# Mutating a nanobody against an EfeO-type cupredoxin-like protein

The target was an EfeO-type cupredoxin-like domain-containing protein from a Thermoleophilaceae bacterium, possibly just one domain of it, and the binder was a nanobody (VHH).

Target sequence: MPLQITGVITDRSVTISPDGFGAGPVVITIANETKDSHTLTLEGPRVSERVGPINPADTAAIQKTLPEGEYTVTTATANDEGDIDPGKIKVGPERESGSGELLLP

Starting nanobody: QVKLEESGGGSVQAGGSLRLSCAASGHTSNAIAMGWFRQVPGKEREGVARILIAIGRPWYADSVRDRFTISQDNAKNTVYLQMNSLKLEDTAIYYCTLSLLTLSGGPVTATVWGQGTQVTVSS

In silico complex, binder last:
């Protein structure tokens, strides 16, 4: 049962909600709210996933099992000149199978 | 499978208003976003407005910001686009879109497109 996570690329930053949760399968949906096409990269321990380009007004997703660790979500455009702050995710101990996970609202 | 049914298009004088509706039917439990693109013949489709269903977060193209409002009625699987202060350049075919989360690897979203509804703004 993958945890659903929403990422948004804004002109200032990549925002992630929720940005803290337990290890296990996730689906991260990413919406592009900028005027540029972005390639988004999720990086962390033993994980490097890339999706894109994501065109303006469009969405994409990453489906992955995330082990415990800290992750960054960065974007790049064709010019690679943006000052968009990366998103950060803290992934804690593995979620319990078949139960609800502890999740901040 | 998912189907989109658009309504509310038509002709209006500049400065007028129209309200578009798009109802989704079928297996919509995996829907993550709904919105509109528009296309002027001979040009590429452009995004107009989109709402992220789970969090209700709207987005608008700069050309329509402050004139158009997107809203959702989740009980009816329907989104609305209120189009105010319409301009000649708003004339286009408007397509409803729905982004679905799939269970496949790779890019895990798919986009369903409506049939399009004509909006014509005259002076």
């Amino acid at each position: 049962m993958p945890l659903q996570i929403t990422g948004v690329i804004t002109d200032r930053s990549v925002t992630i909600s929720p940005d803290g949760f337990g290890a296990g399968p996730v689906v991260i949906t990413i919406a592009n709210e900028t005027k540029d096409s972005h390639t988004l990269t999720l990086e962390g321990p033993r994980v490097s996933e890339r999706v894109g380009p994501i065109n303006p007004a469009d969405t994409a997703a990453i489906q992955k099992t995330l082990p415990e660790g800290e992750y960054t979500v960065t974007t790049a455009t064709a010019n690679d000149e943006g000052d968009i702050d990366p998103g950060k995710i803290k992934v804690g101990p593995e979620r319990e199978s078949g139960s609800g996970e502890l999740l901040l609202p | 499978q998912v189907k989109l049914e658009e309504s509310g298009g038509g002709s209006v004088q500049a400065g007028g208003s129209l309200r578009l509706s798009c109802a989704a039917s079928g297996h919509t439990s995996n829907a993550i976003a709904m919105g509109w693109f528009r296309q002027v013949p001979g040009k590429e489709r452009e995004g107009v407005a989109r709402i992220l269903i789970a969090i209700g977060r709207p987005w608008y193209a700069d050309s329509v910001r402050d004139r158009f409002t997107i809203s959702q009625d989740n009980a009816k699987n329907t989104v609305y686009l209120q189009m105010n202060s319409l301009k000649l350049e708003d004339t286009a075919i408007y397509y409803c879109t729905l982004s679905l989360l799939t269970l496949s690897g790779g890019p895990v979203t798919a986009t369903v497109w409506g049939q399009g509804t004509q909006v014509t703004v005259s002076s």

Residues are numbered sequentially along each chain, without an antibody numbering scheme. All structures and binding effects here were computed, so they are plausible estimates rather than measurements.

The site was a stretch of target strands rich in small and aliphatic side chains, with the charged residues E33 and K35 in an adjoining loop. From the nanobody's CDR2, R50 and R57 formed salt bridges with target E33, and R57 also lay against target V8. Binder L52 rested on target A31, while binder W59 covered target E33 and A57 and hydrogen-bonded to the E33 backbone.

Framework residue D62 paired with target K35, and I32 of CDR1 touched target T29. In CDR3, S99 hydrogen-bonded to target T59, while L101, V108 and T109 met target V27, A61 and A60, respectively.

## W59E

Computed binding went down sharply with W59E in CDR2, and the nanobody could no longer be placed on the target with confidence. The tryptophan had supplied a broad surface against target E33 and A57, plus a backbone hydrogen bond. Glutamate has neither the ring nor its hydrogen-bond donor, and it would probably bring a negative charge close to that of target E33. The starting nanobody remained the best design so far.

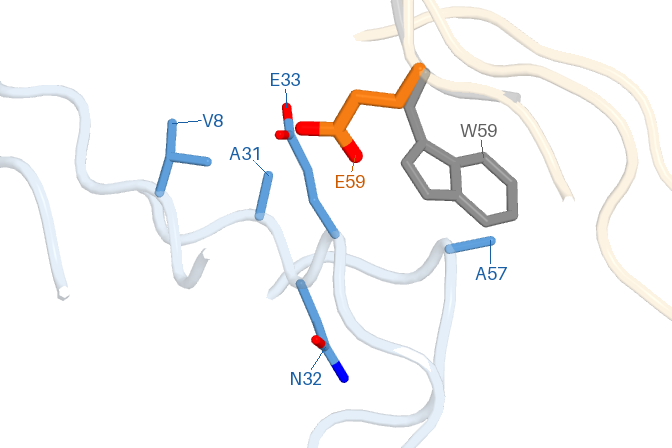
W59E laid onto the earlier design's pose near target E33 and A57, with the old side chain in gray, the new one in orange and target residues in blue. These views use one predicted model apiece and draw its polar contacts as dashes; only those that persist from model to model count as bonds in the text.

## L52F/R57E

The double mutation L52F/R57E came out far behind in the prediction and was dropped. No reliable binding position emerged. Binder R57 had formed a salt bridge with target E33, so reversing its charge plausibly turned attraction into repulsion. Phenylalanine may also have been too bulky where binder L52 met target A31. Either mutation could have caused the loss.

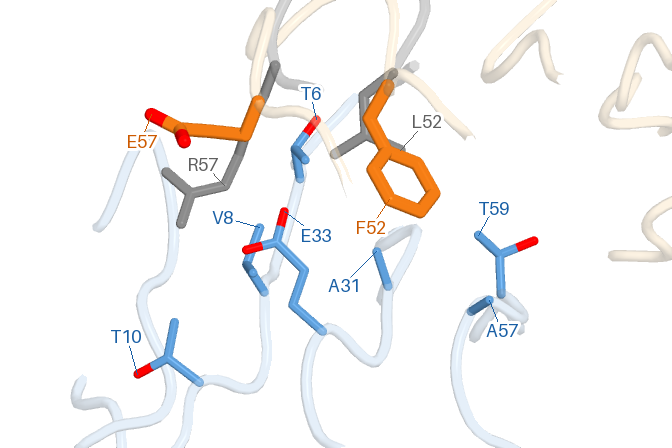
L52F/R57E, with target residues including V8, A31 and E33.

## S99K

S99K in CDR3 was computed to be strongly favorable and became the best design so far. The serine had hydrogen-bonded to target T59, whereas the lysine formed a salt bridge with the neighboring target D58. Its long, positively charged side chain could reach an acidic group beyond the range of serine, which likely explains the gain.

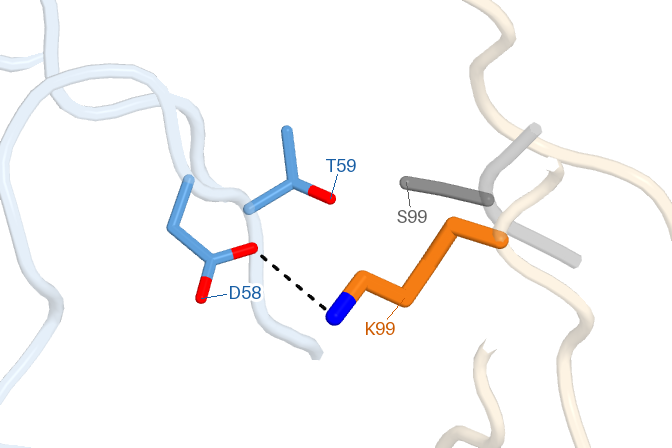
S99K beside target D58 and T59.

## L52N

Adding L52N to the S99K design had a large negative predicted effect, and leucine was kept. The contact of binder L52 with target A31 gave way to an uncertain docking of the whole nanobody. Asparagine is fairly close to leucine in shape but carries a polar amide. The methyl group of target A31 offers it no hydrogen bond, so burying the amide there was probably costly.

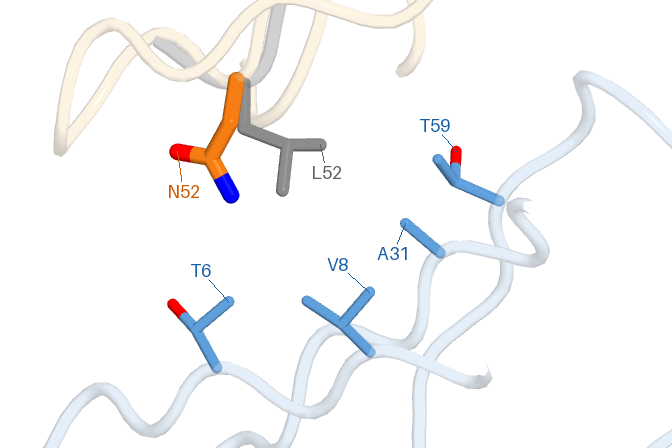
L52N laid onto the earlier design's pose, near target T6, V8, A31 and T59.

## L52Q

L52Q was computed to be highly unfavorable, again leaving the binding position unresolved, and was discarded. Glutamine is longer and more flexible than asparagine, but the extra reach did not replace leucine's contact with target A31. Together, the two amides suggested that this position needed a nonpolar side chain.

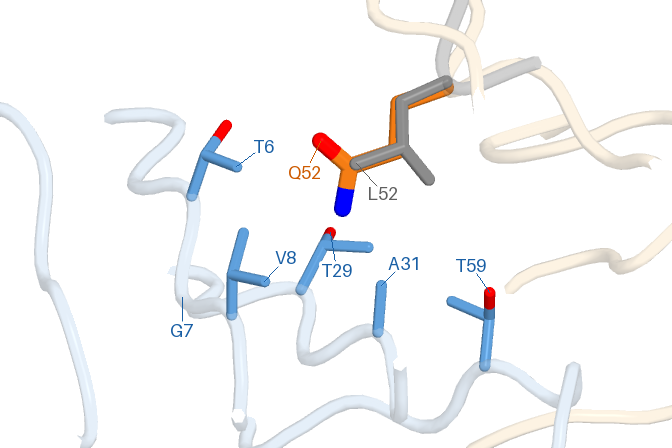
L52Q, with target residues including V8, T29 and A31.

## V108S

With V108S in CDR3, computed binding went up, making S99K/V108S the best design so far. The valine had sat against target A61, which the serine only grazed. The contacts therefore did not explain the gain. A small polar residue may have let the loop settle more comfortably, or been better suited to a partly exposed position.

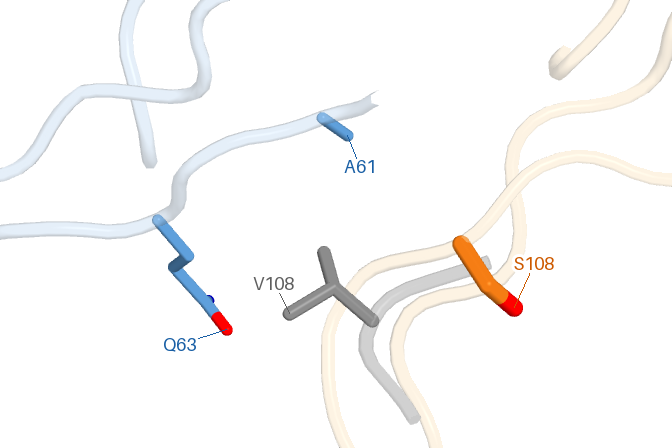
V108S near target A61 and Q63.

## S108I

S108I came out behind in the prediction, so serine stayed. Isoleucine restored close contact with target A61, but the adjacent binder residue T109 lost its contact with target A60. A larger hydrophobic side chain may have shifted this part of CDR3 at its neighbor's expense. Both valine and isoleucine had now touched the target more than serine did while faring worse.

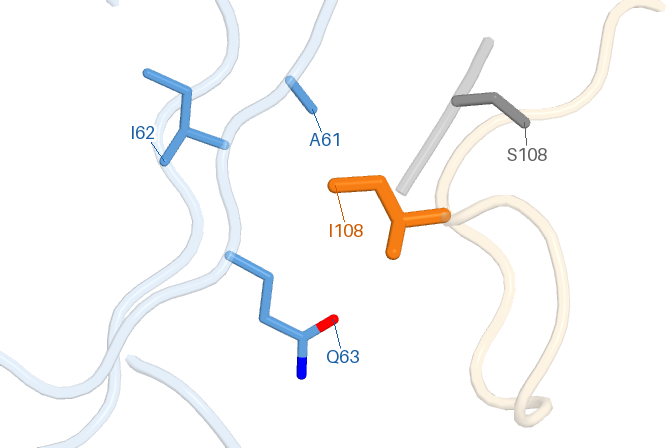
S108I near target A61, I62 and Q63.

## L100R/T109I

The predicted effect of L100R/T109I was positive, and both mutations joined S99K and V108S in the best design so far. Binder T109 had touched target A60, while the isoleucine lay against both T59 and A60, presumably using its larger hydrocarbon surface to cover their methyl groups. Binder position 100 had no lasting contact as either leucine or arginine. The contacts pointed toward T109I, but neither mutation was tried alone, so the credit could not be divided.

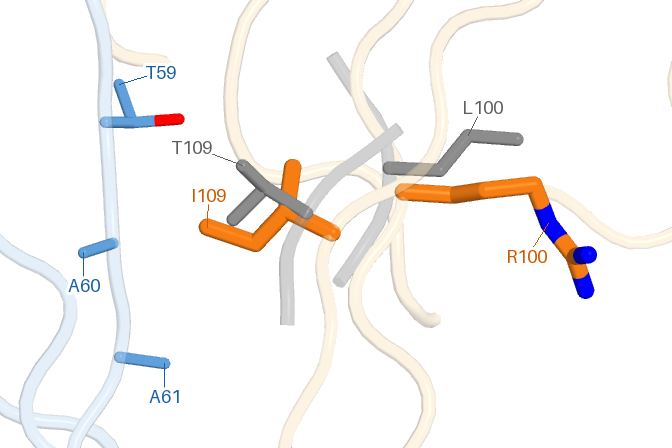
L100R/T109I, with target T59, A60 and A61.

## L52F/L103K

Computed binding fell steeply with L52F/L103K, which gave no dependable model of the complex and was not kept. Two leucines were replaced at once: binder L52, against target A31, and binder L103, against target P2 and Q63. Phenylalanine may have crowded the first spot, and lysine would have brought a charge to two uncharged residues at the second. L52F had now appeared in two designs that lost their docking, but always with another mutation that could account for it.

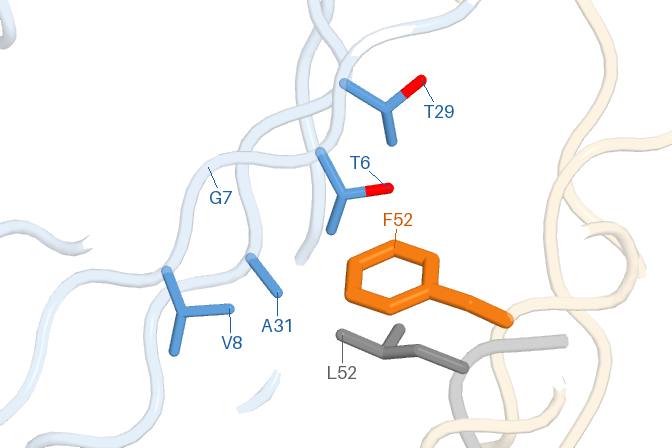
L52F from the L52F/L103K design, with target residues including V8, T29 and A31.

## L103T

L103T was computed to be very unfavorable, and the leucine was retained. The shorter threonine lost target P2 and only brushed target Q63. Binder P107 also lost its contact with target A61, so the disturbance extended along CDR3. Leucine probably had the length and nonpolar surface to meet the target's proline ring and hold this stretch of the loop in place.

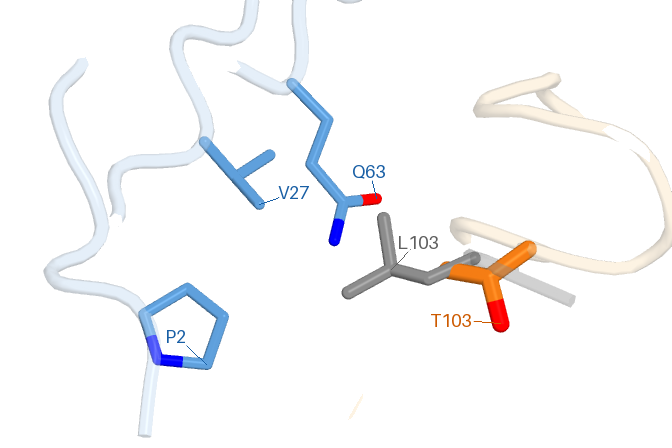
L103T near target P2, V27 and Q63.

## T102I/S104R

T102I/S104R left computed binding essentially unchanged and was not adopted. These binder positions flank L103, yet neither engaged the target consistently before or after mutation. Binder L101 picked up a contact with target T29, without an evident benefit in the prediction.

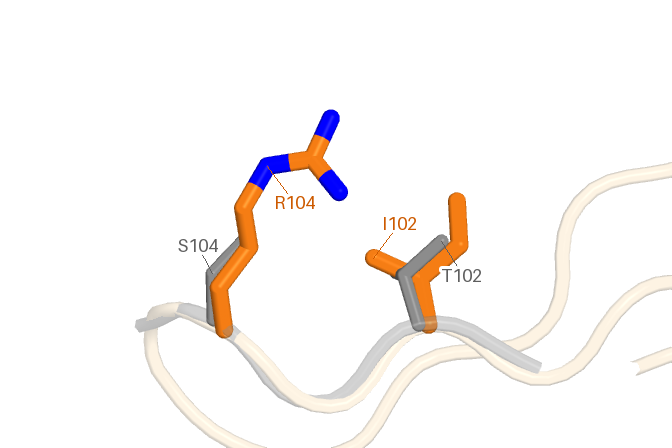
T102I/S104R, with no target residue close enough to be drawn.

## G56D/S108T

G56D/S108T came out level in the prediction, so the best design so far stood. In this background, neither binder position had a persistent target contact with its old or new residue. The result was consistent with position 108 accepting a small hydroxyl-bearing side chain, although offsetting effects of the two mutations could not be excluded.

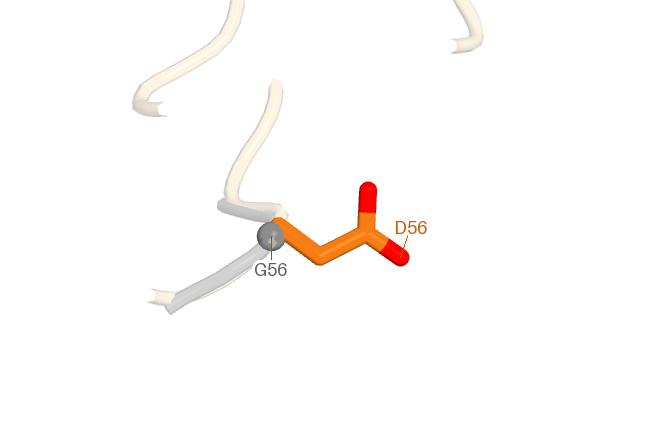
G56D from the G56D/S108T design, with no target residue near enough to show.

## A54Y/W59R

The predicted effect of A54Y/W59R in CDR2 was negative, and both mutations were set aside. Binder A54 had only skimmed target T6, whereas the tyrosine leaned on target Q4 and hydrogen-bonded to it. Binder R59 stayed against target E33 and hydrogen-bonded to its backbone, but lacked tryptophan's contact with target A57. The salt bridge between binder D62 and target K35 also disappeared.

These losses may have outweighed the new hydrogen bonds, though neither mutation could be blamed alone. Unlike the W59E design, this one still docked, which would fit a positive charge being better tolerated than a negative one beside target E33.

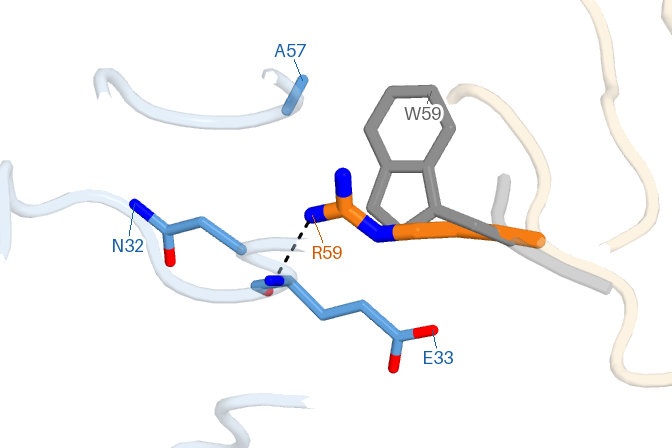
W59R from the A54Y/W59R design, near target N32, E33 and A57.

## S104R

On its own, S104R was computed to be neutral and was not carried forward. Like the serine, the arginine found no regular partner on the target, so its charge apparently had little to contribute.

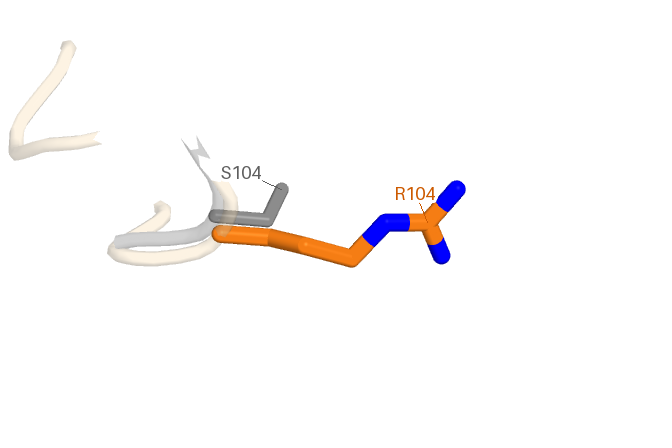
S104R, with no target residue within drawing distance.

## T102I

Computed binding stayed about the same with T102I alone, and threonine was kept. Neither side chain maintained contact with the target. The contact between binder L101 and target T29 reappeared, again without a predicted gain. With S104R also neutral, the earlier double mutation did not seem to have hidden two opposing effects.

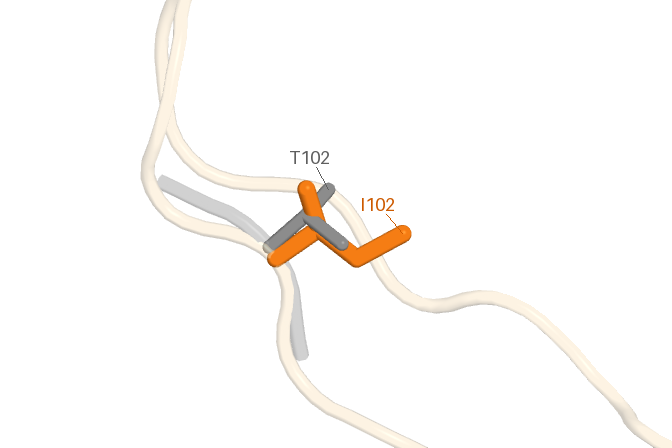
T102I, with no target residue close enough to appear.

## A110I

A110I in CDR3 had no appreciable predicted effect and was not retained. Although next to binder I109, this position stayed out of the interface as both alanine and isoleucine, leaving the added hydrophobic surface no target residue to cover. Binder L101 once more gained a contact with target T29, which thus seemed to form readily and matter little.

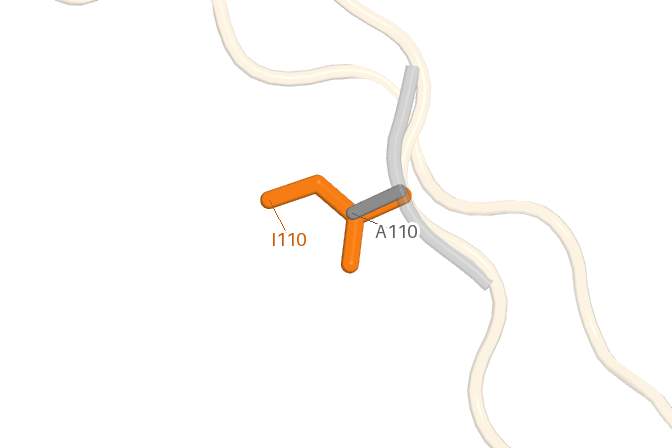
A110I, with no target residue near enough to be drawn.

## The resulting nanobody

The best design overall carried S99K/L100R/V108S/T109I, all in CDR3. It came out far ahead of the starting nanobody in the prediction, and its interface was modelled with confidence.

Final sequence: QVKLEESGGGSVQAGGSLRLSCAASGHTSNAIAMGWFRQVPGKEREGVARILIAIGRPWYADSVRDRFTISQDNAKNTVYLQMNSLKLEDTAIYYCTLKRLTLSGGPSIATVWGQGTQVTVSS

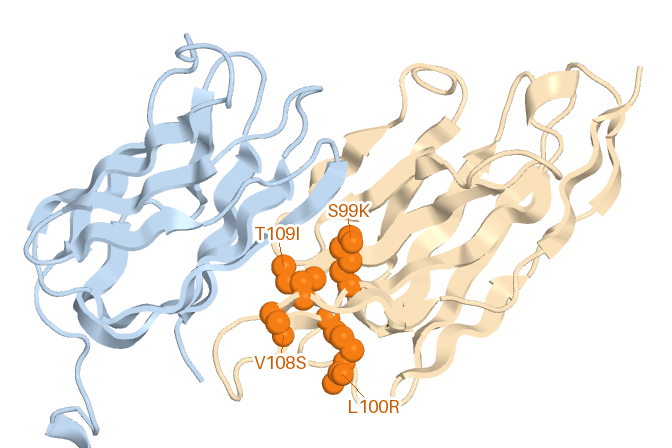
The whole final complex, with the target in pale blue, the nanobody in pale orange and the side chains that differ from the start as orange spheres.

## What the predictions favor against this target

The predictions favored positive charges facing the target's acidic residues. Binder K99, which paired with target D58 and lay along T59, gave the largest computed gain from a single mutation. Binder R50 and R57 paired with target E33, and binder W59 covered E33 and A57, while binder D62 complemented target K35. Both designs that put glutamate near target E33 lost their docking, so acidic residues there look best avoided.

On the uncharged surface, the predictions favored leucine at binder position 52, against target A31, and at 103, against target P2 and Q63. Polar replacements were very costly at both, and phenylalanine at 52 remained suspect. Binder I109, introduced together with R100, covered target T59 and A60. Binder I32, I55, L101 and P107 supplied further nonpolar contacts but were never varied.

More contact was not always favored. At binder position 108, small polar serine was preferred to valine or isoleucine, even though both touched target A61 more. Mutations at binder positions 56, 102, 104 and 110, which stayed clear of the target, brought no predicted benefit.